# Substitutions in a helical minibinder against a Rhizobium exonuclease domain-containing protein

The target was an exonuclease domain-containing protein from Rhizobium, and the sequence used may represent a single domain of it. Its site spanned helices and neighbouring loops, presenting aromatic, aliphatic and charged side chains to a 93-residue minibinder.

Target sequence: MLRLSELAKGDFLALDIEGDGNKNQRPVEISVCEFSHGAFVREHHWLINPERPISYFASVKHGIGDRKVRSAPKFTEVKEEIANLLAGRVVVAHDMTGDLLMLGEGDPSIIEYPGRIVCTYRMAKHALPARQPVTPGVTSLSAWLGIDREMPDGLRRKTVHSSSLDAWRTGKIFVALAGKFPPDDRTQEMLCRQFSLSVKSLEAIRSKLAKRAMSASSAQIT

Starting binder sequence: GKKERLLELFDKLAKLLNESQRRVLKKIRDKLKNSDGDEDELIKIFKLIIDLFDDFEADEEGDDDKKEEVTELFYEVFQILYEMIEEERRRRR

Computed backbone of the complex, before any changes:
């Protein structure tokens, strides 16, 4: 069994996705930040045309509207690049279920490519007492952990909802929180399992995506 | 007006959020209640609500119907707050 601290000191990818704000959200922005030996290496970023209007609610939230994505590639044009990057890797995400559902909305098979997915939201909930003024959200955690002092200049200029900034923060949160848990092997192995995507959770996501695909096919037939 | 509608939506959200999220919402509510509608203050409130919404979205608990209900309440909050910010920007000319 893997230890959580070993994953955090190794090579992993941090993922964040912004959606179009419609039912069964499609991605409009995807960022993957590579970490090696627990340190940020590089960013991968995609702006994506969701092939339908972005809701004004979503555009207010993250600043990406129809004009910004008009000339962006469709998901089908970038999905192989993203899948190849994720293949076999340790991927960390703060909104693990939401991000997987958005990826799978574009292509259900893509959720099968990561070797392991770890949820930093679960880590934060375990690390934070219920009475803390800090919430388990990315921005709040980053401030509380002092992570933003290390922010690369290129990311510093982005909005708080830029997926690249949030992906970078998620990776830093993963490293910082992994260091806060008891170091004994049993606890580390248990937490690694507890914070990772389980077979049961993956099957639930598969089922939800399959139901969405069946509903879309039925609407087209009528 | 719009401020009163936001406070009503905050009260609805408070009934549906967990204790930690509700505590954050109360701070935001107090900040909004005491605000004079200044653009910079409204933008700060907007950012705080975004952080709260991100926390809610990442939470794996609750059924799909509850999550959809809360999400729509947040979307209405974002809509009203964005309109208030845009109105203030137009006035500052």
């Amino acid at each position: 069994m893997l230890r959580l601290s070993e994953l955090a000191k190794g090579d992993f990818l941090a993922l964040d996705i912004e959606g179009d704000g419609n039912k069964n959200q499609r991605p409009v922005e995807i960022s993957v930040c590579e970490f090696s030996h627990g340190a940020f290496v590089r960013e991968h970023h995609w702006l994506i045309n969701p092939e339908r209007p972005i809701s004004y609610f979503a555009s207010v939230k993250h600043g990406i509207g129809d004009r910004k994505v008009r000339s962006a590639p469709k998901f089908t044009e970038v999905k192989e690049e993203i899948a190849n990057l994720l293949a076999g890797r340790v991927v960390v995400a703060h909104d693990m279920t939401g991000d997987l559902l958005m990826l799978g909305e574009g292509d259900p098979s893509i959720i099968e490519y990561p070797g392991r997915i770890v949820c930093t939201y679960r880590m934060a909930k375990h690390a934070l007492p219920a009475r803390q003024p800090v919430t388990p959200g990315v921005t709040s955690l980053s401030a509380w952990l002092g992570i933003d002092r290390e922010m690369p200049d290129g990311l510093r200029r982005k909005t708080v909802h830029s997926s690249s900034l949030d992906a970078w923060r998620t990776g830093k949160i993963f490293v910082a929180l992994a260091g806060k848990f008891p170091p004994d092997d049993r606890t580390q192995e248990m937490l690694c399992r507890q914070f990772s995507l389980s077979v049961k959770s993956l099957e639930a996501i598969r089922s939800k995506l399959a139901k969405r695909a069946m509903s879309a096919s039925s609407a087209q037939i009528t | 007006g719009k401020k009163e509608r936001l406070l009503e939506l905050f009260d609805k959200l408070a009934k549906l959020l967990n204790e930690s999220q509700r505590r954050v919402l109360k701070k935001i509510r107090d900040k909004l209640k005491n605000s004079d509608g200044d653009e910079d203050e409204l933008i700060k409130i907007f950012k705080l609500i975004i952080d709260l919404f991100d926390d809610f979205e990442a939470d794996e608990e609750g059924d799909d119907d509850k999550k959809e209900e809360v999400t729509e309440l947040f979307y209405e909050v974002f809509q009203i707050l964005y309109e208030m910010i845009e109105e203030e920007r137009r006035r500052r000319r």

All structures and binding outcomes were computed, and none was checked by experiment. Each design was made from, and compared with, the best one up to that point, called the parent.

## Ile50Phe + Ala58Pro

After Ile50Phe + Ala58Pro, the binder was predicted to bind far more loosely. Both positions lay in its helix 3, where Ile50 had grazed the target's Lys61 and His161, and Ala58 had rested against His94, Asp95 and Tyr121. The variant could not be placed reliably. Proline may have distorted the end of the helix, or phenylalanine may have crowded the interface. The parent was kept.

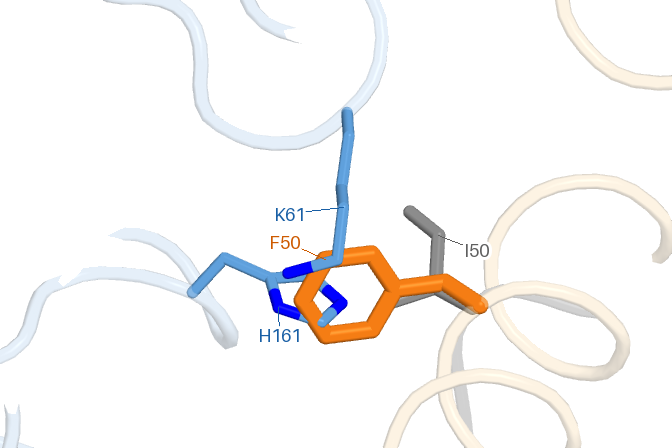
Ile50Phe near target Lys61 and His161, with the variant laid onto the parent's pose; old side chains are gray, new ones orange and target residues blue. Throughout, dashed lines are the polar contacts of just the one model drawn; the text goes by what most predictions agree on, which may be fewer bonds.

## Arg23Asn + Asp55Phe + Tyr75Val

The computed binding outlook for Arg23Asn + Asp55Phe + Tyr75Val was strongly negative. The binder's Arg23, in helix 2, had hydrogen-bonded to the backbone of target Ala130. Its Asp55, in helix 3, had hydrogen-bonded to Tyr121 and touched Pro136, while its Tyr75, in helix 4, had leaned on target Phe57. No dependable complex emerged, perhaps because polar and aromatic contacts were disturbed together, and the parent stayed.

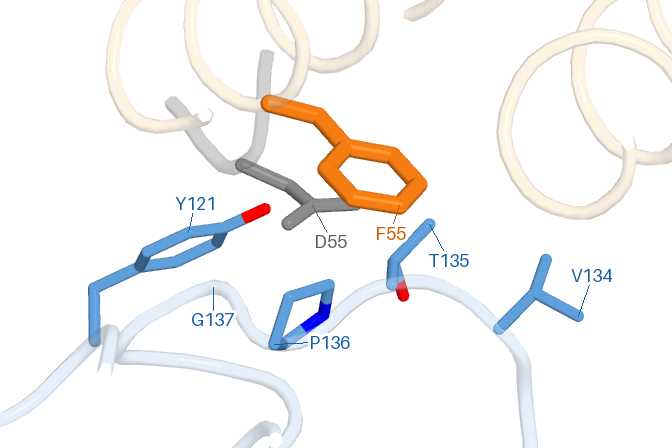
Asp55Phe with target Tyr121, Val134, Thr135, Pro136 and Gly137.

## Phe46Leu + Tyr75Phe + Tyr82Val

Introducing Phe46Leu + Tyr75Phe + Tyr82Val gave essentially no shift in predicted binding. In binder helix 3, Leu46 preserved the contact with target Val60. In helix 4, Phe75 only brushed target Phe57, and position 82 exchanged target Val60 for Tyr56. All the replacements were hydrophobic, which may explain why the set was tolerated, but none was carried forward.

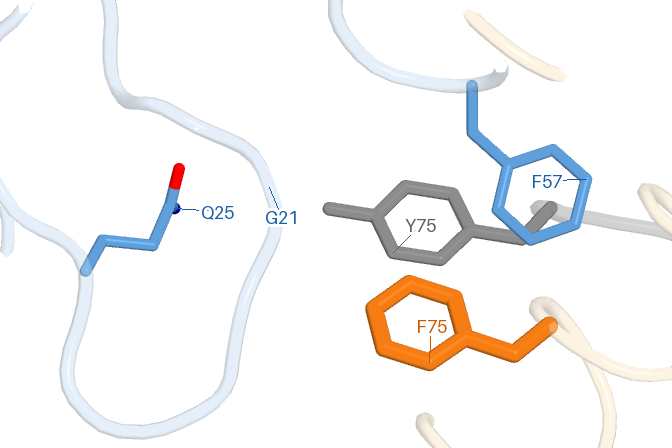
Tyr75Phe with target Gly21, Gln25 and Phe57.

## Leu13Met + Glu57Lys

The predicted effect of Leu13Met + Glu57Lys on binding was favorable. Position 13, in binder helix 1, made no lasting target contact before or after. In helix 3, Glu57 had sat near the target's like-charged Asp95, and Lys57 sat near the like-charged Lys61 instead. Meanwhile, binder Phe46 gained packing on target Tyr56 and Phe57, and binder Lys47 on Val60.

Relieving the acidic repulsion may have let the helix settle, although neither substitution was tested alone. This design became the parent.

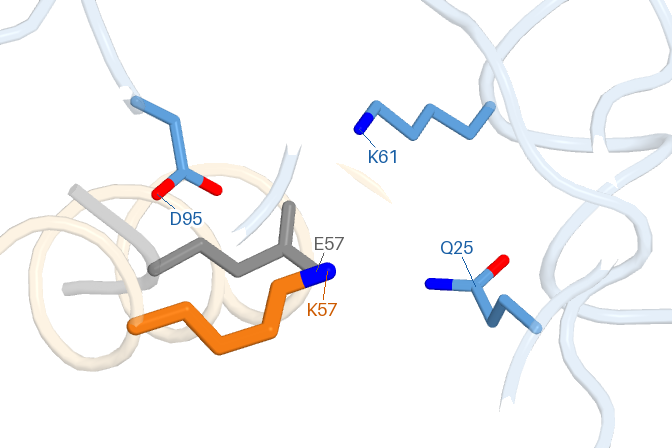
Glu57Lys with target Gln25, Lys61 and Asp95.

## Phe78Leu

Introduced into the parent, Phe78Leu produced a loss in predicted binding. Both side chains packed from binder helix 4 against target Phe57, and binder Glu60 even gained a hydrogen bond to target Thr97. The contacts alone therefore did not explain the decline, though leucine may have covered the target's ring less well than another flat ring did. Phe78 was retained.

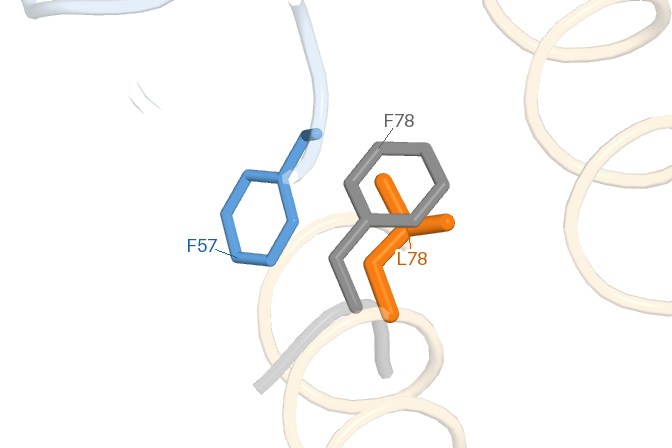
Phe78Leu beside target Phe57.

## Glu60Tyr

Glu60Tyr greatly weakened modelled binding. From the loop between binder helices 3 and 4, Glu60 had lain against target Arg122 and formed a salt bridge with it. Tyrosine made no lasting contact, and binder Phe53, Asp55 and Ala58 lost their packing on target Phe57, Tyr121 and Asp95, respectively. The charge pair thus appeared to hold the adjoining helix in place, and the parent was kept.

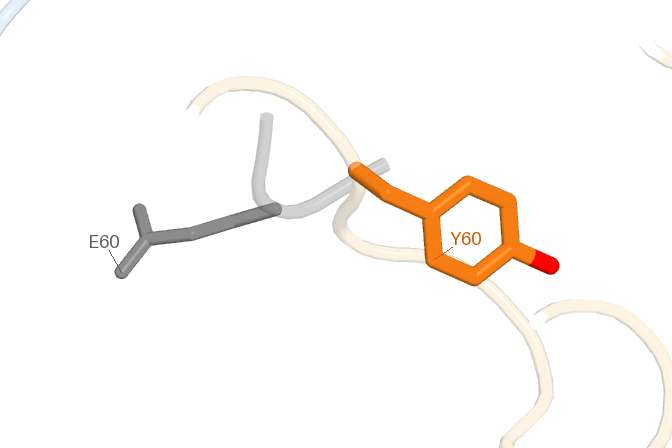
Glu60Tyr, with the old binder laid onto the new pose and no target residue close enough to be drawn.

## Tyr75Val

After Tyr75Val alone, the binder was expected to bind more loosely. Tyrosine had reached target Phe57, whereas valine made no persistent contact. Since phenylalanine had been tolerated here in an earlier combination, the short, branched side chain, which also suits helices poorly, seemed a likelier cause than the missing hydroxyl. Tyr75 stayed.

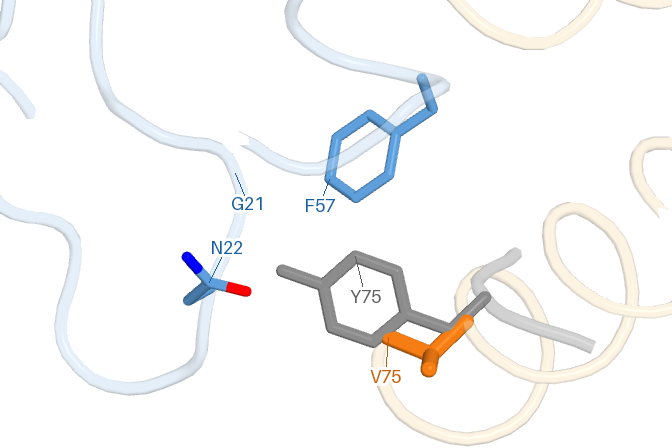
Tyr75Val with target Gly21, Asn22 and Phe57.

## Asp54Arg + Tyr75Pro + Ile85Leu

For Asp54Arg + Tyr75Pro + Ile85Leu, the predicted binding outlook was very poor. Asp54, in binder helix 3, had formed a salt bridge with target Lys61. In helix 4, Tyr75 had packed on target Phe57 and Ile85 had skimmed Tyr56. The variant found no convincing binding position. Charge reversal opposite a lysine and proline within a helix were both plausible causes, and the set was dropped.

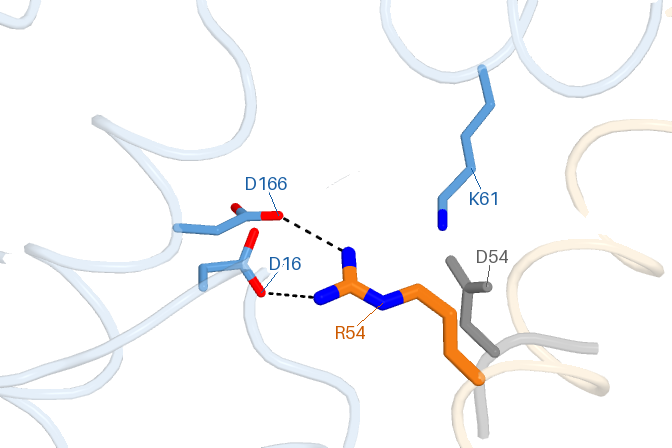
Asp54Arg with target Asp16, Lys61 and Asp166.

## Asp59Leu + Phe78Pro

Introducing Asp59Leu + Phe78Pro brought a steep decline in predicted binding. Asp59, in the binder's loop, had rested on target Tyr121 and paired with Lys125, while binder Phe78 had met target Phe57. The new complex was too uncertain to interpret. Leucine could not supply the salt bridge, and proline probably disrupted helix 4, but their shares could not be separated. The parent remained.

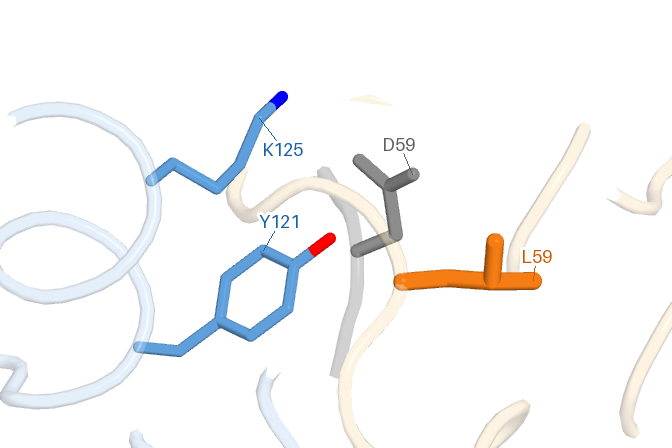
Asp59Leu with target Tyr121 and Lys125.

## Lys47Ile + Phe53Gln

The computed effect of Lys47Ile + Phe53Gln on binding was unfavorable. In binder helix 3, Lys47 had packed on target Val60, but Ile47 made no steady contact, and Gln53 only grazed target Phe57, which Phe53 had pressed against. Binder Tyr75 also lost that ring, and binder Glu60 traded packing on target Arg122 for a hydrogen bond to Thr97. Thinner hydrophobic coverage was the likely cost, and neither substitution was kept.

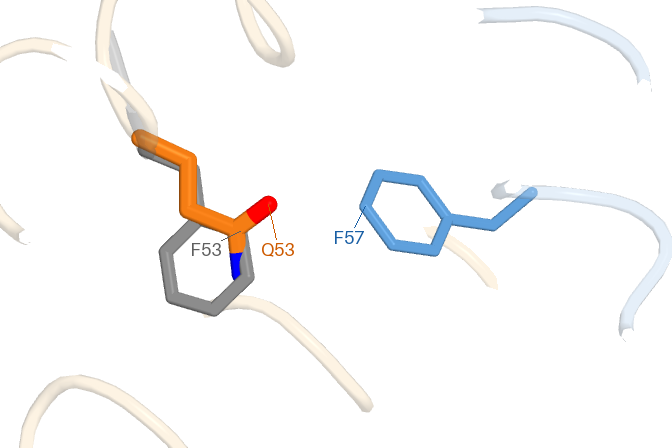
Phe53Gln beside target Phe57.

## Asp40Glu + Asp64Glu + Asp65Lys

In the parent, Asp40Glu + Asp64Glu + Asp65Lys produced no net change in predicted binding. Position 40, in binder helix 3, and position 65, in helix 4, had no stable target contact before or after. Glu64, also in helix 4, restored a salt bridge to target Lys208 that Asp64 had made in the starting binder but not in the parent. An exposed charge pair may have added little, since water competes for both partners. The parent was unchanged.

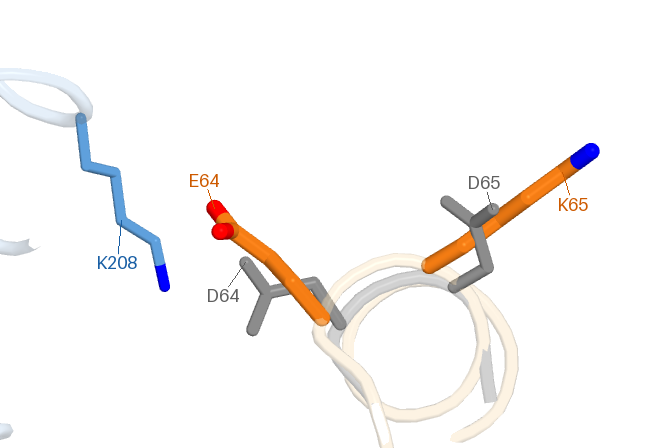
Asp64Glu and Asp65Lys with target Lys208.

## Phe46Met

Phe46Met greatly strengthened predicted binding. Methionine touched the same target residues as phenylalanine: Tyr56, Phe57 and Val60. Elsewhere, binder Tyr75 gained packing on target Lys23, and binder Arg89 a hydrogen bond to Tyr56. The flexible, unbranched side chain probably fitted the patch better than a rigid ring, letting helix 4 settle against the target. This design became the parent.

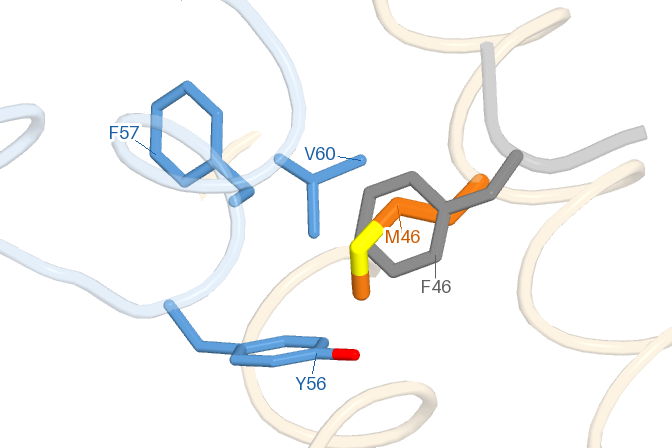
Phe46Met with target Tyr56, Phe57 and Val60.

## Ile85Trp

After Ile85Trp, the binder was predicted to bind much more loosely. Tryptophan packed on target Tyr56, which isoleucine had only brushed. However, binder Met46 lost target Val60, binder Ile50 lost target Phe57, and binder Glu72 lost its salt bridge to target Lys23. The bulky ring seemed to gain a local contact by displacing the wider interface, and Ile85 was retained.

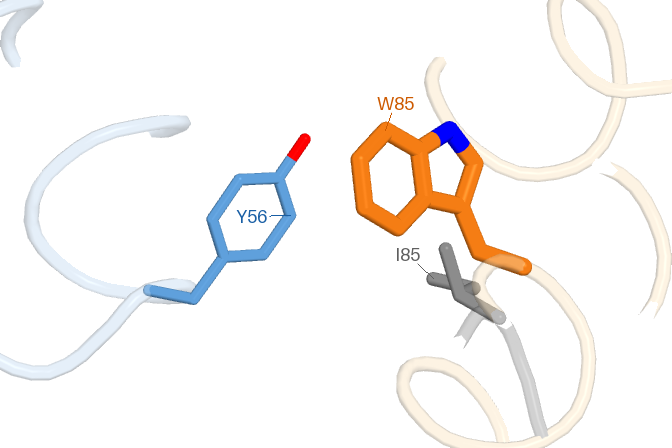
Ile85Trp beside target Tyr56.

## Glu60Asp + Glu72Asp + Glu86Met

The modelled binding outlook for Glu60Asp + Glu72Asp + Glu86Met was positive. Binder Asp60 kept the salt bridge to target Arg122, though not the packing, and Asp72 kept the bridge to target Lys23. Further along helix 4, Met86 packed on target Tyr56, where glutamate had made no lasting contact, and neighbouring Ile85 now packed there too.

Better burial of Tyr56 with the charge pairs intact was a plausible explanation, although no substitution was isolated. All were carried into the new parent.

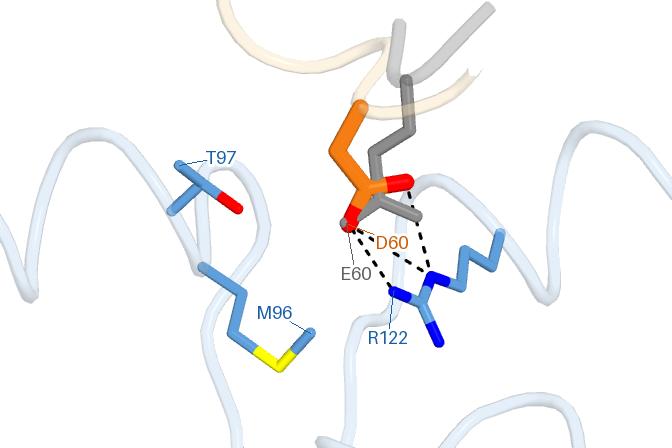
Glu60Asp with target Met96, Thr97 and Arg122.

## Met46Ser + Ile50Lys + Lys57Leu

Introducing Met46Ser + Ile50Lys + Lys57Leu caused a severe decline in predicted binding. Binder Met46 and Ile50 had together covered target Tyr56, Phe57, Val60 and Lys61, and binder Lys57 had sat near that same lysine. No credible bound arrangement was found. Placing a small polar group and a positive charge on the hydrophobic face of helix 3 probably outweighed any relief of repulsion at position 57. The parent stayed.

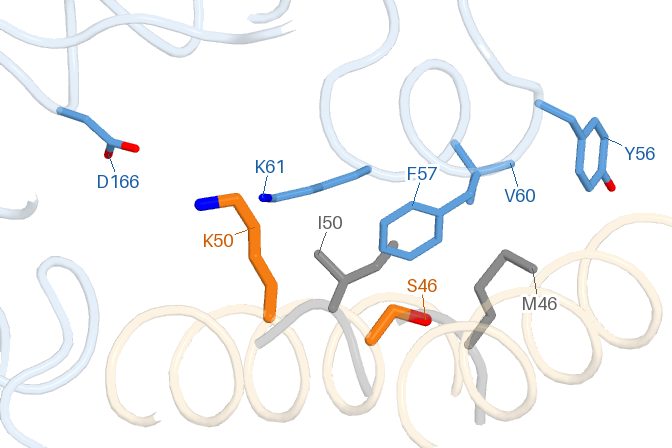
Ile50Lys and Met46Ser with target Tyr56, Phe57, Val60, Lys61 and Asp166.

## Ser20Asp + Tyr82Glu

The predicted effect of Ser20Asp + Tyr82Glu on binding was negligible. In binder helix 2, position 20 lost a faint contact with target Gln132, while Val24 gained packing on Val134. Binder Glu82 still lay against target Tyr56, as tyrosine had. Together with the earlier valine, this suggested that position 82 did not require a ring. The parent was kept.

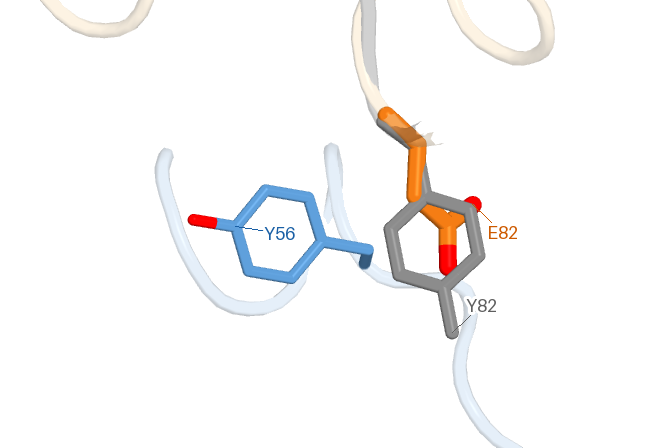
Tyr82Glu beside target Tyr56.

## What the target wants from a binder

The best design carried Leu13Met + Phe46Met + Glu57Lys + Glu60Asp + Glu72Asp + Glu86Met. It was predicted to bind far better than the starting binder, with a confidently modelled interface.

Final binder sequence: GKKERLLELFDKMAKLLNESQRRVLKKIRDKLKNSDGDEDELIKIMKLIIDLFDDFKADDEGDDDKKEEVTDLFYEVFQILYEMIMEERRRRR

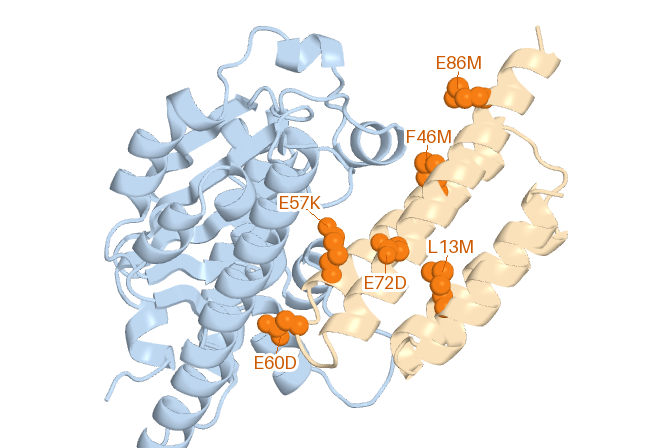
The whole final complex, with the target pale blue, the binder pale orange and side chains that differ from the start as orange spheres.

The predictions favored close hydrophobic coverage of the target's Tyr56, Phe57 and Val60. On the binder, this meant flexible methionine at 46, the clearest single gain, supported by Lys47 and Ile50. Aromatic rings at 53, 75 and 78 met target Phe57, while binder Ile85, Met86 and Arg89 surrounded Tyr56.

Around that patch, the predictions favored acidic binder residues opposite the target's basic ones: 54 facing Lys61, 59 and 61 facing Lys125, 60 facing Arg122, and 68 and 72 facing Lys23. Of these, only position 60 was tested alone. The binder's Asp55 and small Ala58 fitted against target Tyr121.

The computed outcomes argued against shrinking the rings at binder positions 75 and 78, placing tryptophan at 85, or losing the charge at 60. Less certainly, because they came in combinations, they also argued against helical prolines, polar replacements on the hydrophobic face of helix 3, and a positive charge at 54.